The target was the ferredoxin subunit of a bacterial non-heme iron oxygenase. Its site combined strand residues with loops that presented aromatic, aliphatic and backbone groups. All structures and outcomes here were computed, and none came from an assay.

Target sequence: MAEWVQATTVDAVPEGGGVEVTVNGRIVAVFRVGEEFFALDGICPHAGGPLGKGRLDGTVVTCPWHGWQFDVRTGEHCLNPNICQASFPVKVEDGKVFVQL

Starting binder, 63 residues: PNSLSERAMRELIEEKRETRREVRGLASDEEFFKRVYYYLRKILGGSERAARRYANRIREALQ

Folding the sequences together gives this model.
Amino acid sequence: MAEWVQATTVDAVPEGGGVEVTVNGRIVAVFRVGEEFFALDGICPHAGGPLGKGRLDGTVVTCPWHGWQFDVRTGEHCLNPNICQASFPVKVEDGKVFVQL
Amino acid sequence: PNSLSERAMRELIEEKRETRREVRGLASDEEFFKRVYYYLRKILGGSERAARRYANRIREALQ
């Protein structure tokens, strides 16, 4: 059964950027676009790079290792739709950011 | 599954050897092997023990 787990706090995630967190034995990338929050598996499927530390331009994150780009809303690779990073539901309650793993 | 075939392990070692070379200057060895561990946890069904065992084998192979 998938559970809601607190990943971080709203204030810990810079607007227009992301953070990497470790929750329940997973590395998760949490991104903030405006006041919306999105969560992807934080391990880039190419070679394991840190997606949560990638540059975020609008809704597109660029992995800092090899420059693969993903839409943070869906996890889809921007150039190859057959590549899709796991995406997790997010909710915000009382200044806390929860992800459903 | 919580195990890798010998062929899959050999291929993974070579992949990580190449990646380590490519990301030199972008990630420390500590950060690189941390990500190898978490990648293994993902593909090995979340098993901490199996991931640790295989991650150690990769670290040794890349010595």

The binder met the target with two helices. From the first, T19 and V23 lay against target W65, and E22 hydrogen-bonded to target H66. The second ran from target E20 and K53, past W65, to I27, I43 and D41. Each round's substitutions were made in the working design, the best one up to that point.

Round 1 combined V23I and R35Y. Binder V23 had packed on target W65, while R35 had formed a salt bridge with target E20 and lain against P50 and W65, close to the like charge of K53. Predicted binding improved greatly, and both substitutions were carried forward. I23 still met W65. Y35 hydrogen-bonded to target E20 and packed on E20, I27, I43, P50 and W65, while binder K34 picked up a salt bridge to E20. The ring probably filled this largely nonpolar patch better and removed the repulsion with K53, though its share of the gain was not isolated.

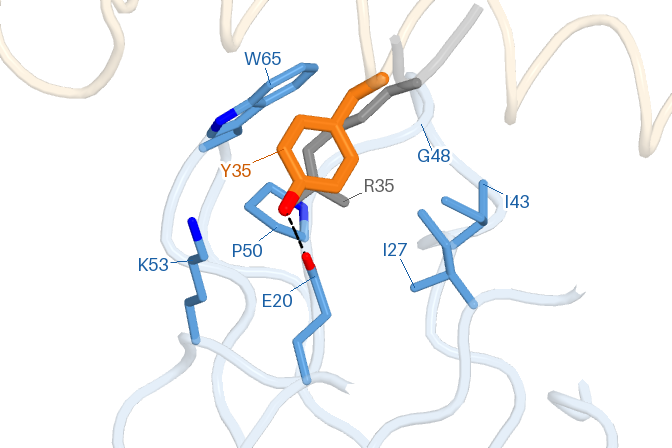
R35Y among target E20, I27, I43, P50, K53 and W65, with the old side chain gray, the new one orange and target residues blue. These views use one predicted model apiece and draw its polar contacts as dashes; the description keeps to bonds found in a majority of the models.

Round 2 made K16M, I23V and Y38E. Binder K16 had hydrogen-bonded to the backbone of target A47, I23 had rested on W65, and Y38 on I27 and I43. In the working design, this set was predicted to be unfavorable to binding, and it was dropped. M16 only packed on A47, V23 stayed on W65, and E38 placed a charge against the isoleucines. Binder Y35 lost target I27. Those costs presumably outweighed new hydrogen bonds from binder E15, T19 and Y39 to the target's histidines.

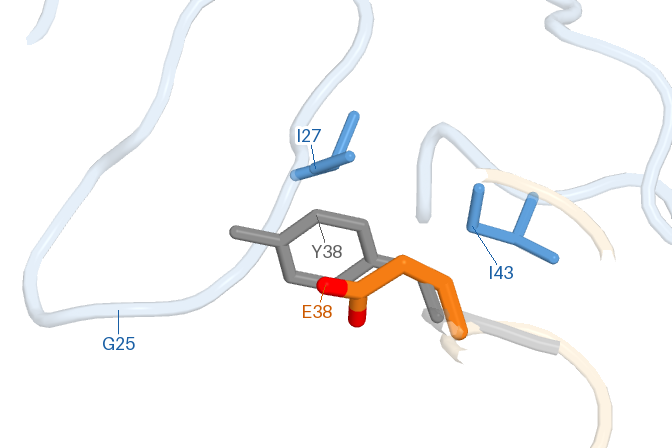
Y38E beside target G25, I27 and I43.

Round 3 paired K16R with K42I. Binder K16 had bonded to the target's A47 backbone, and K42 had made a salt bridge with D41, hydrogen bonds to Q85 and the I43 backbone, and a packing contact with I43. The pair was predicted to hurt binding badly and was discarded. No reliable bound arrangement emerged. Isoleucine could supply none of the lysine's polar bonds, a plausible cause, although K16R may have contributed.

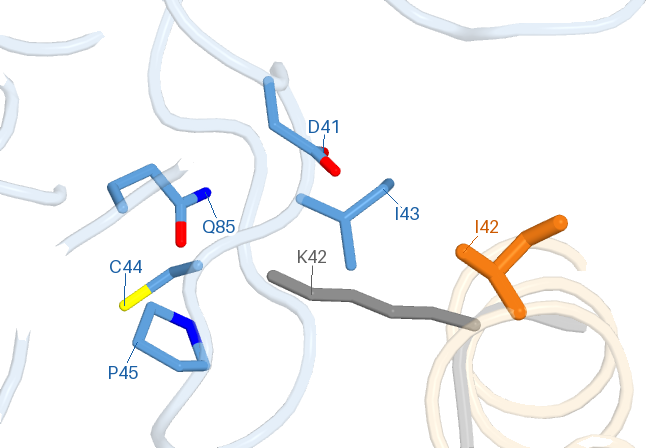
K42I laid onto the earlier design's pose, near target D41, I43 and Q85.

Round 4 tried E31R and K42R. Binder E31 had only grazed target K53, while K42 had engaged D41, I43 and Q85. These substitutions sharply diminished predicted affinity and were not kept. The model could not place the binder with confidence. Arginine preserved the charge at 42 but may have fitted the lysine's partners poorly, and R31 may have been repelled by target K53.

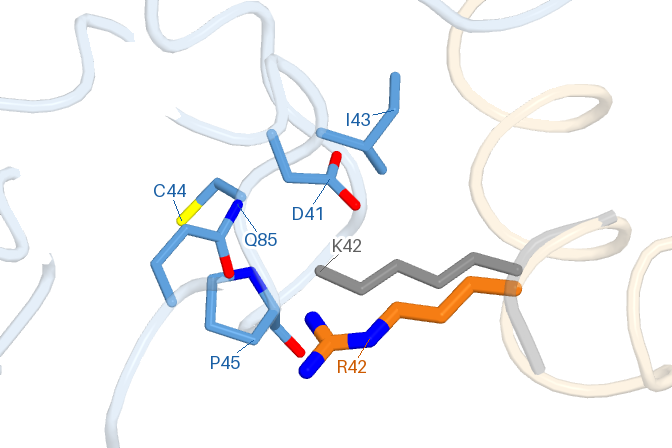
K42R superimposed on the earlier design's pose, near target D41, I43 and Q85.

Round 5 brought together A8E, K16M and I23V. Binder A8 had no lasting target contact, K16 had bonded to the A47 backbone, and I23 had touched W65. This binder was a much weaker predicted hit than the working design, which stood. E8 stayed off the target, M16 traded the hydrogen bond for packing, and V23 remained on W65. The two substitutions shared with round 2 came under suspicion, but the contacts did not explain so large a drop.

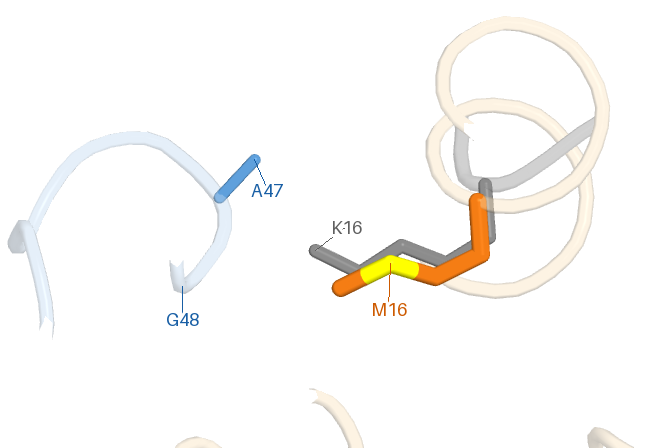
K16M next to target A47 and G48.

Round 6 made K16M, Y35R and Y38E. Binder K16 had reached the target's A47 backbone, Y35 had spanned the patch from E20 to W65, and Y38 had covered I27 and I43. The result was, by prediction, a far worse binder and was set aside. It had no dependable docked position. Replacing both rings with charged side chains probably stripped much of the nonpolar core from the interface.

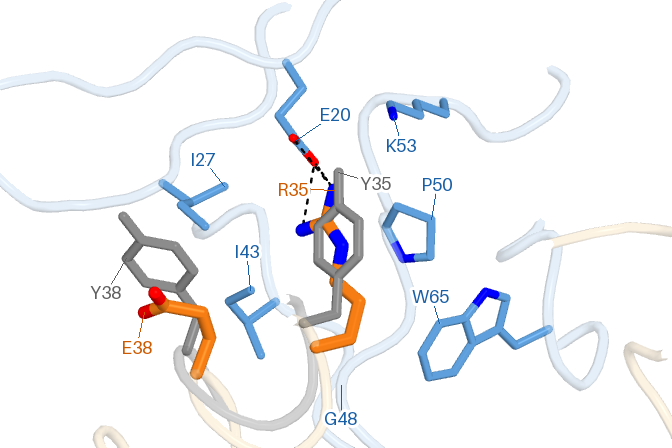
Y35R and Y38E with target E20, I27, I43, P50, K53 and W65.

Round 7 combined T19E and F32I. Binder T19 had packed on target W65 and H66, and F32 on W65. The pair appeared strongly unfavorable to modelled binding and was rejected. Its placement on the target was uncertain. A carboxylate beside the tryptophan, the loss of an aromatic neighbor, or both could have been responsible.

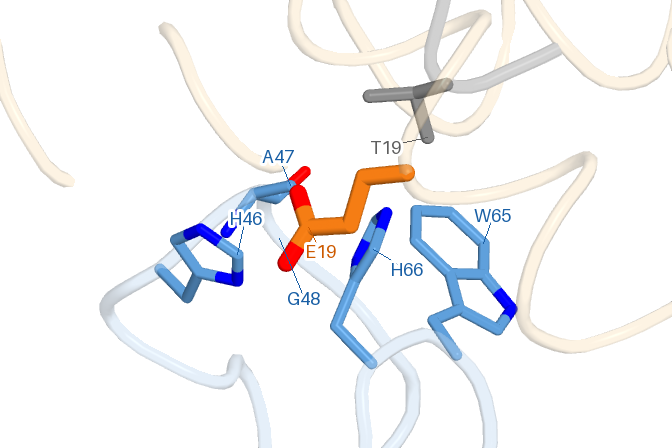
T19E laid onto the earlier design's pose, near target H46, W65 and H66.

Round 8 changed one loop residue, A27M. Binder A27 had barely reached target W65. The substitution was predicted to help binding and joined the working design. M27 packed on target P50 and W65, suggesting that its long, flexible side chain covered nonpolar surface that alanine was too short to use.

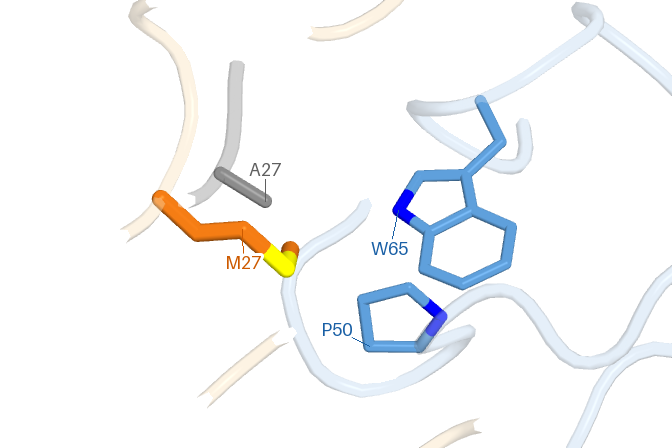
A27M beside target P50 and W65.

Round 9 reversed two charges with E22R and K42E. Binder E22 had hydrogen-bonded to target H66, and K42 had held D41, I43 and Q85. Computed affinity fell steeply, and neither was kept. No convincing complex formed. Glutamate at 42 would have faced the like charge of target D41, making it the likelier culprit.

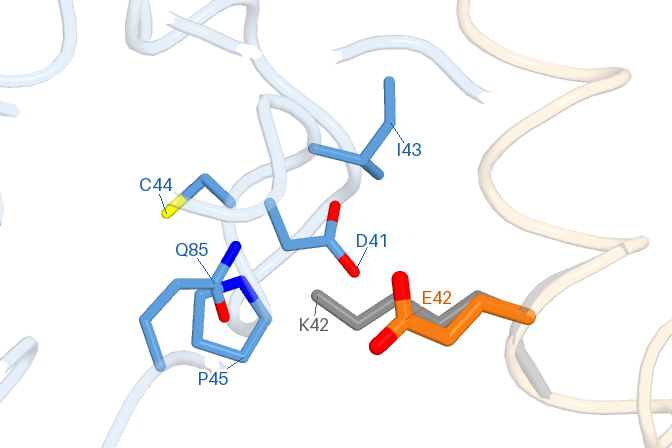
K42E superimposed on the earlier design's pose, near target D41, I43 and Q85.

Round 10 tested I23L alone, where binder I23 had packed on target W65. The variant was a comparable predicted hit, so the working design kept isoleucine. L23 made the same contact, while binder R41 gained a hydrogen bond to the target's G25 backbone and K42 touched P45. Either branched shape apparently suited the tryptophan.

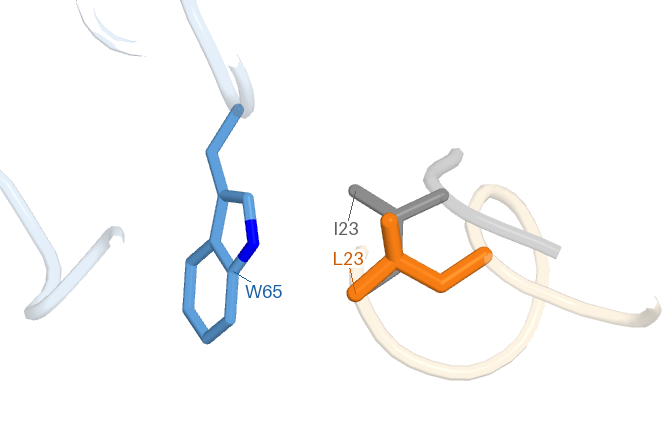
I23L against target W65.

Round 11 paired M27I with Y38Q. Binder M27 had lain on target P50 and W65, and Y38 on target I27 and I43. The prediction was of a much poorer binder, and the pair was dropped. The new isoleucine reached W65 but not P50, and Q38 met the target's isoleucines with a smaller, polar side chain. Thinner nonpolar packing probably outweighed the bond that binder R41 gained to target G25.

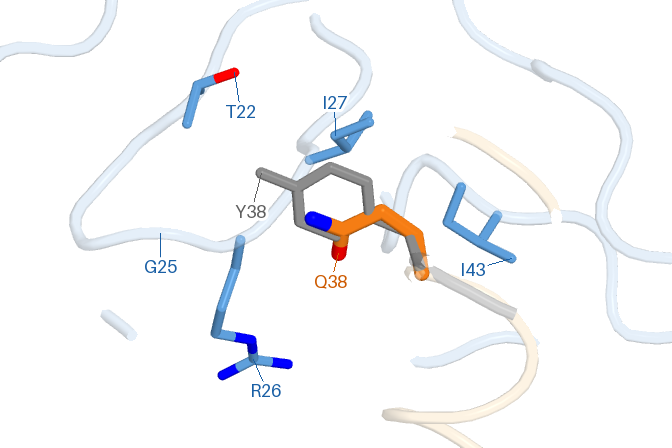
Y38Q near target T22, G25, I27 and I43.

Round 12 made M9L and K16L. Binder M9 had made no stable target contact, while K16 had bonded to the A47 backbone. Together they were predicted to be very unfavorable to binding and were discarded. L9 also stayed clear, and L16 only brushed target A47 and W65. Binder E22 lost its bond to target H66, although E15 gained one to H46. Leucine's inability to hydrogen-bond to A47 was a likely factor.

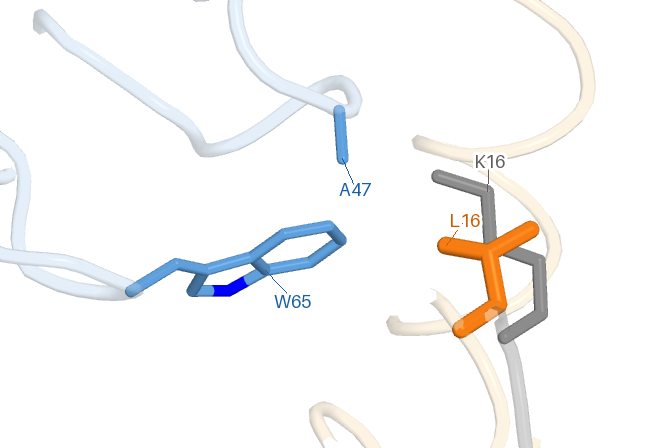
K16L near target A47 and W65.

Round 13 combined E22V and L26Y. Binder E22 had hydrogen-bonded to target H66, and L26 had skimmed P64. The pair looked neutral for predicted binding, leaving the working design unchanged. Neither new residue held a target contact, though binder R41 again found the G25 backbone. The E22 bond thus seemed dispensable in this setting.

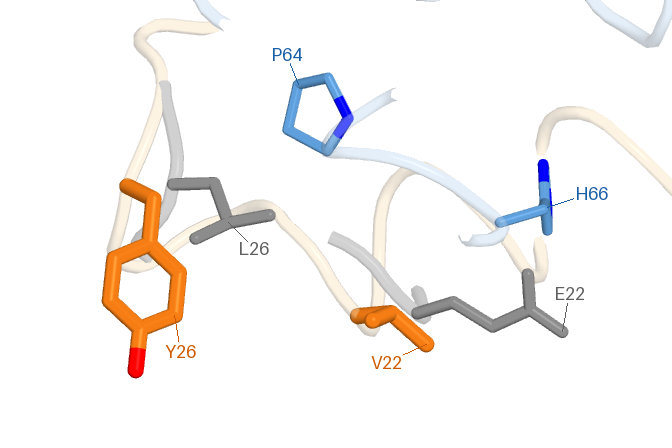
E22V and L26Y with target P64 and H66.

Round 14 made Y35A alone. Binder Y35 had hydrogen-bonded to target E20 and K53 and packed on E20, I27, I43, P50 and W65. The substitution greatly reduced predicted affinity and was rejected. The binder no longer had a well-defined place on the target. Here the loss belonged to one side chain, supporting a role for Y35 as a central anchor.

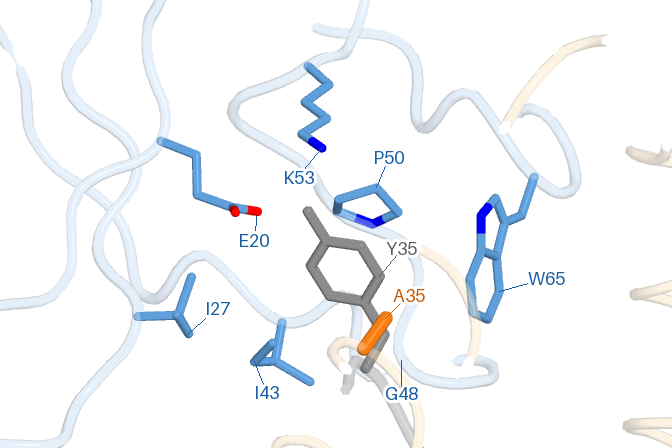
Y35A among target E20, I27, I43, P50, K53 and W65.

Round 15 tried E15L, E22V and L26F. Binder E15 had lightly touched target A47 and H66, E22 had bonded to H66, and L26 had grazed P64. This was a weaker predicted hit and was not retained. L15 packed on A47, V22 scarcely met W65, and F26 made no persistent contact. Since E22V had been tolerated in round 13, removing both polar side chains near H66 may have been the cost, though L26F could not be excluded.

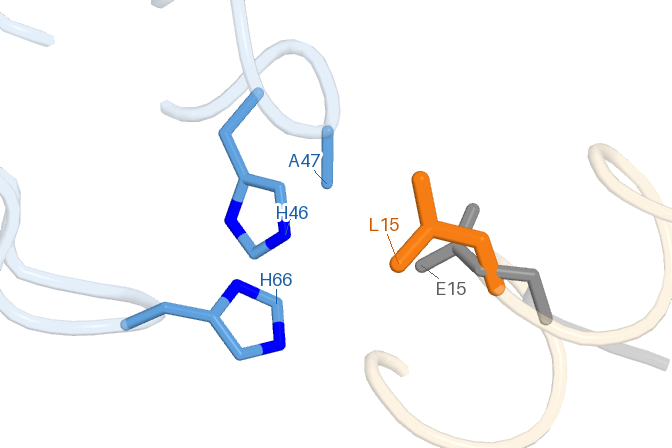
E15L near target H46, A47 and H66.

Round 16 made E15D, K16Y and E22R. Binder E15 had been at the fringe of target A47 and H66, K16 had bonded to the A47 backbone, and E22 to H66. The computed result was a better binder, and all three were carried forward. D15 hydrogen-bonded to H66, and R22 to the W65 backbone. Y16 kept the A47 backbone bond while packing on A47 and W65. Binder R41 gained its G25 bond, while T19, M27 and K42 lost packing on target H66, W65 and I43, respectively. The trio probably fitted these loops more closely, but no member could be credited alone.

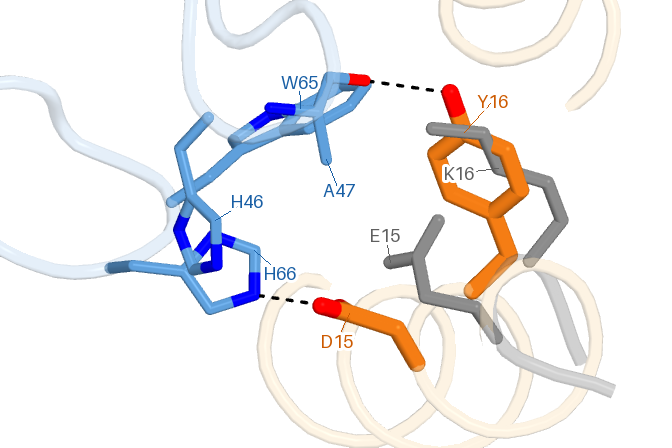
K16Y and E15D with target H46, A47, W65 and H66.

Round 17 paired Y38W with Y39V. Binder Y38 had packed on target I27 and I43, while Y39 had lain along I43, H46, A47 and G48 and hydrogen-bonded to the H46 backbone. The pair was predicted to be highly unfavorable to binding and was dropped. No trustworthy pose remained. Valine lacked the tyrosine's reach and hydroxyl, and tryptophan may have been too bulky.

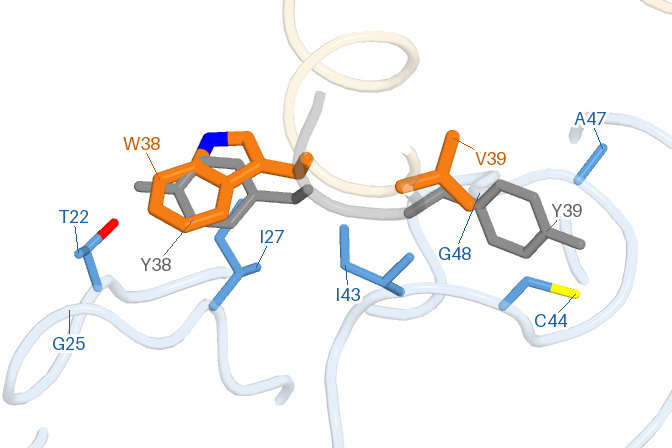
Y39V and Y38W near target I27, I43, A47 and G48.

The best design overall came from round 16 and carried E15D, K16Y, E22R, V23I, A27M and R35Y. Its interface was modelled with confidence, and its predicted binding was far better than that of the starting binder.

Final sequence: PNSLSERAMRELIEDYRETRRRIRGLMSDEEFFKYVYYYLRKILGGSERAARRYANRIREALQ

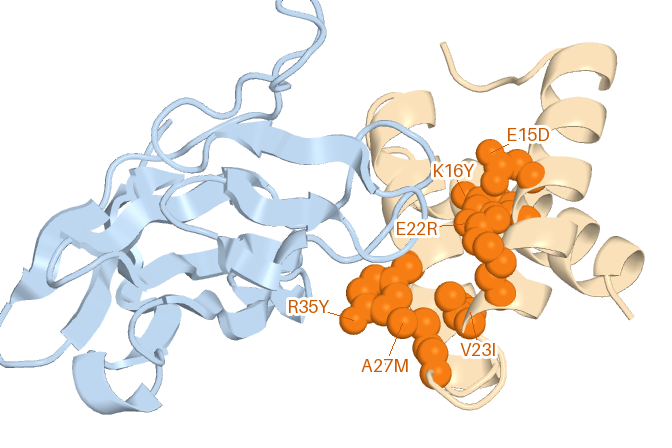
The final complex, with the target pale blue, the binder pale orange and side chains that differ from the start as orange spheres.

The predictions favored a tyrosine-rich second helix on this target. Binder Y35 had the clearest support, joining a ring on the patch around target I27, P50 and W65 to hydrogen bonds with E20 and K53. Y38 covered target I27 and I43, and Y39 lined the H46–G48 loop. Binder K42 served target D41, I43 and Q85, while E31 and K34 complemented the charges of K53 and E20.

Around target W65, the predictions favored nonpolar cover from binder F32 and isoleucine or leucine at 23, with T19 alongside. Methionine at 27 helped when introduced, although it was not a steady contact in the final complex. The first helix did best with hydrogen-bonding side chains: Y16 to the target's A47 backbone, D15 to H66 and R22 to the W65 backbone.

The predictions argued against shrinking binder Y35. They also disfavored every variant that replaced Y38, Y39 or K42, put methionine or leucine at 16, or combined T19E with F32I, although each of those warnings rested on substitutions made in groups.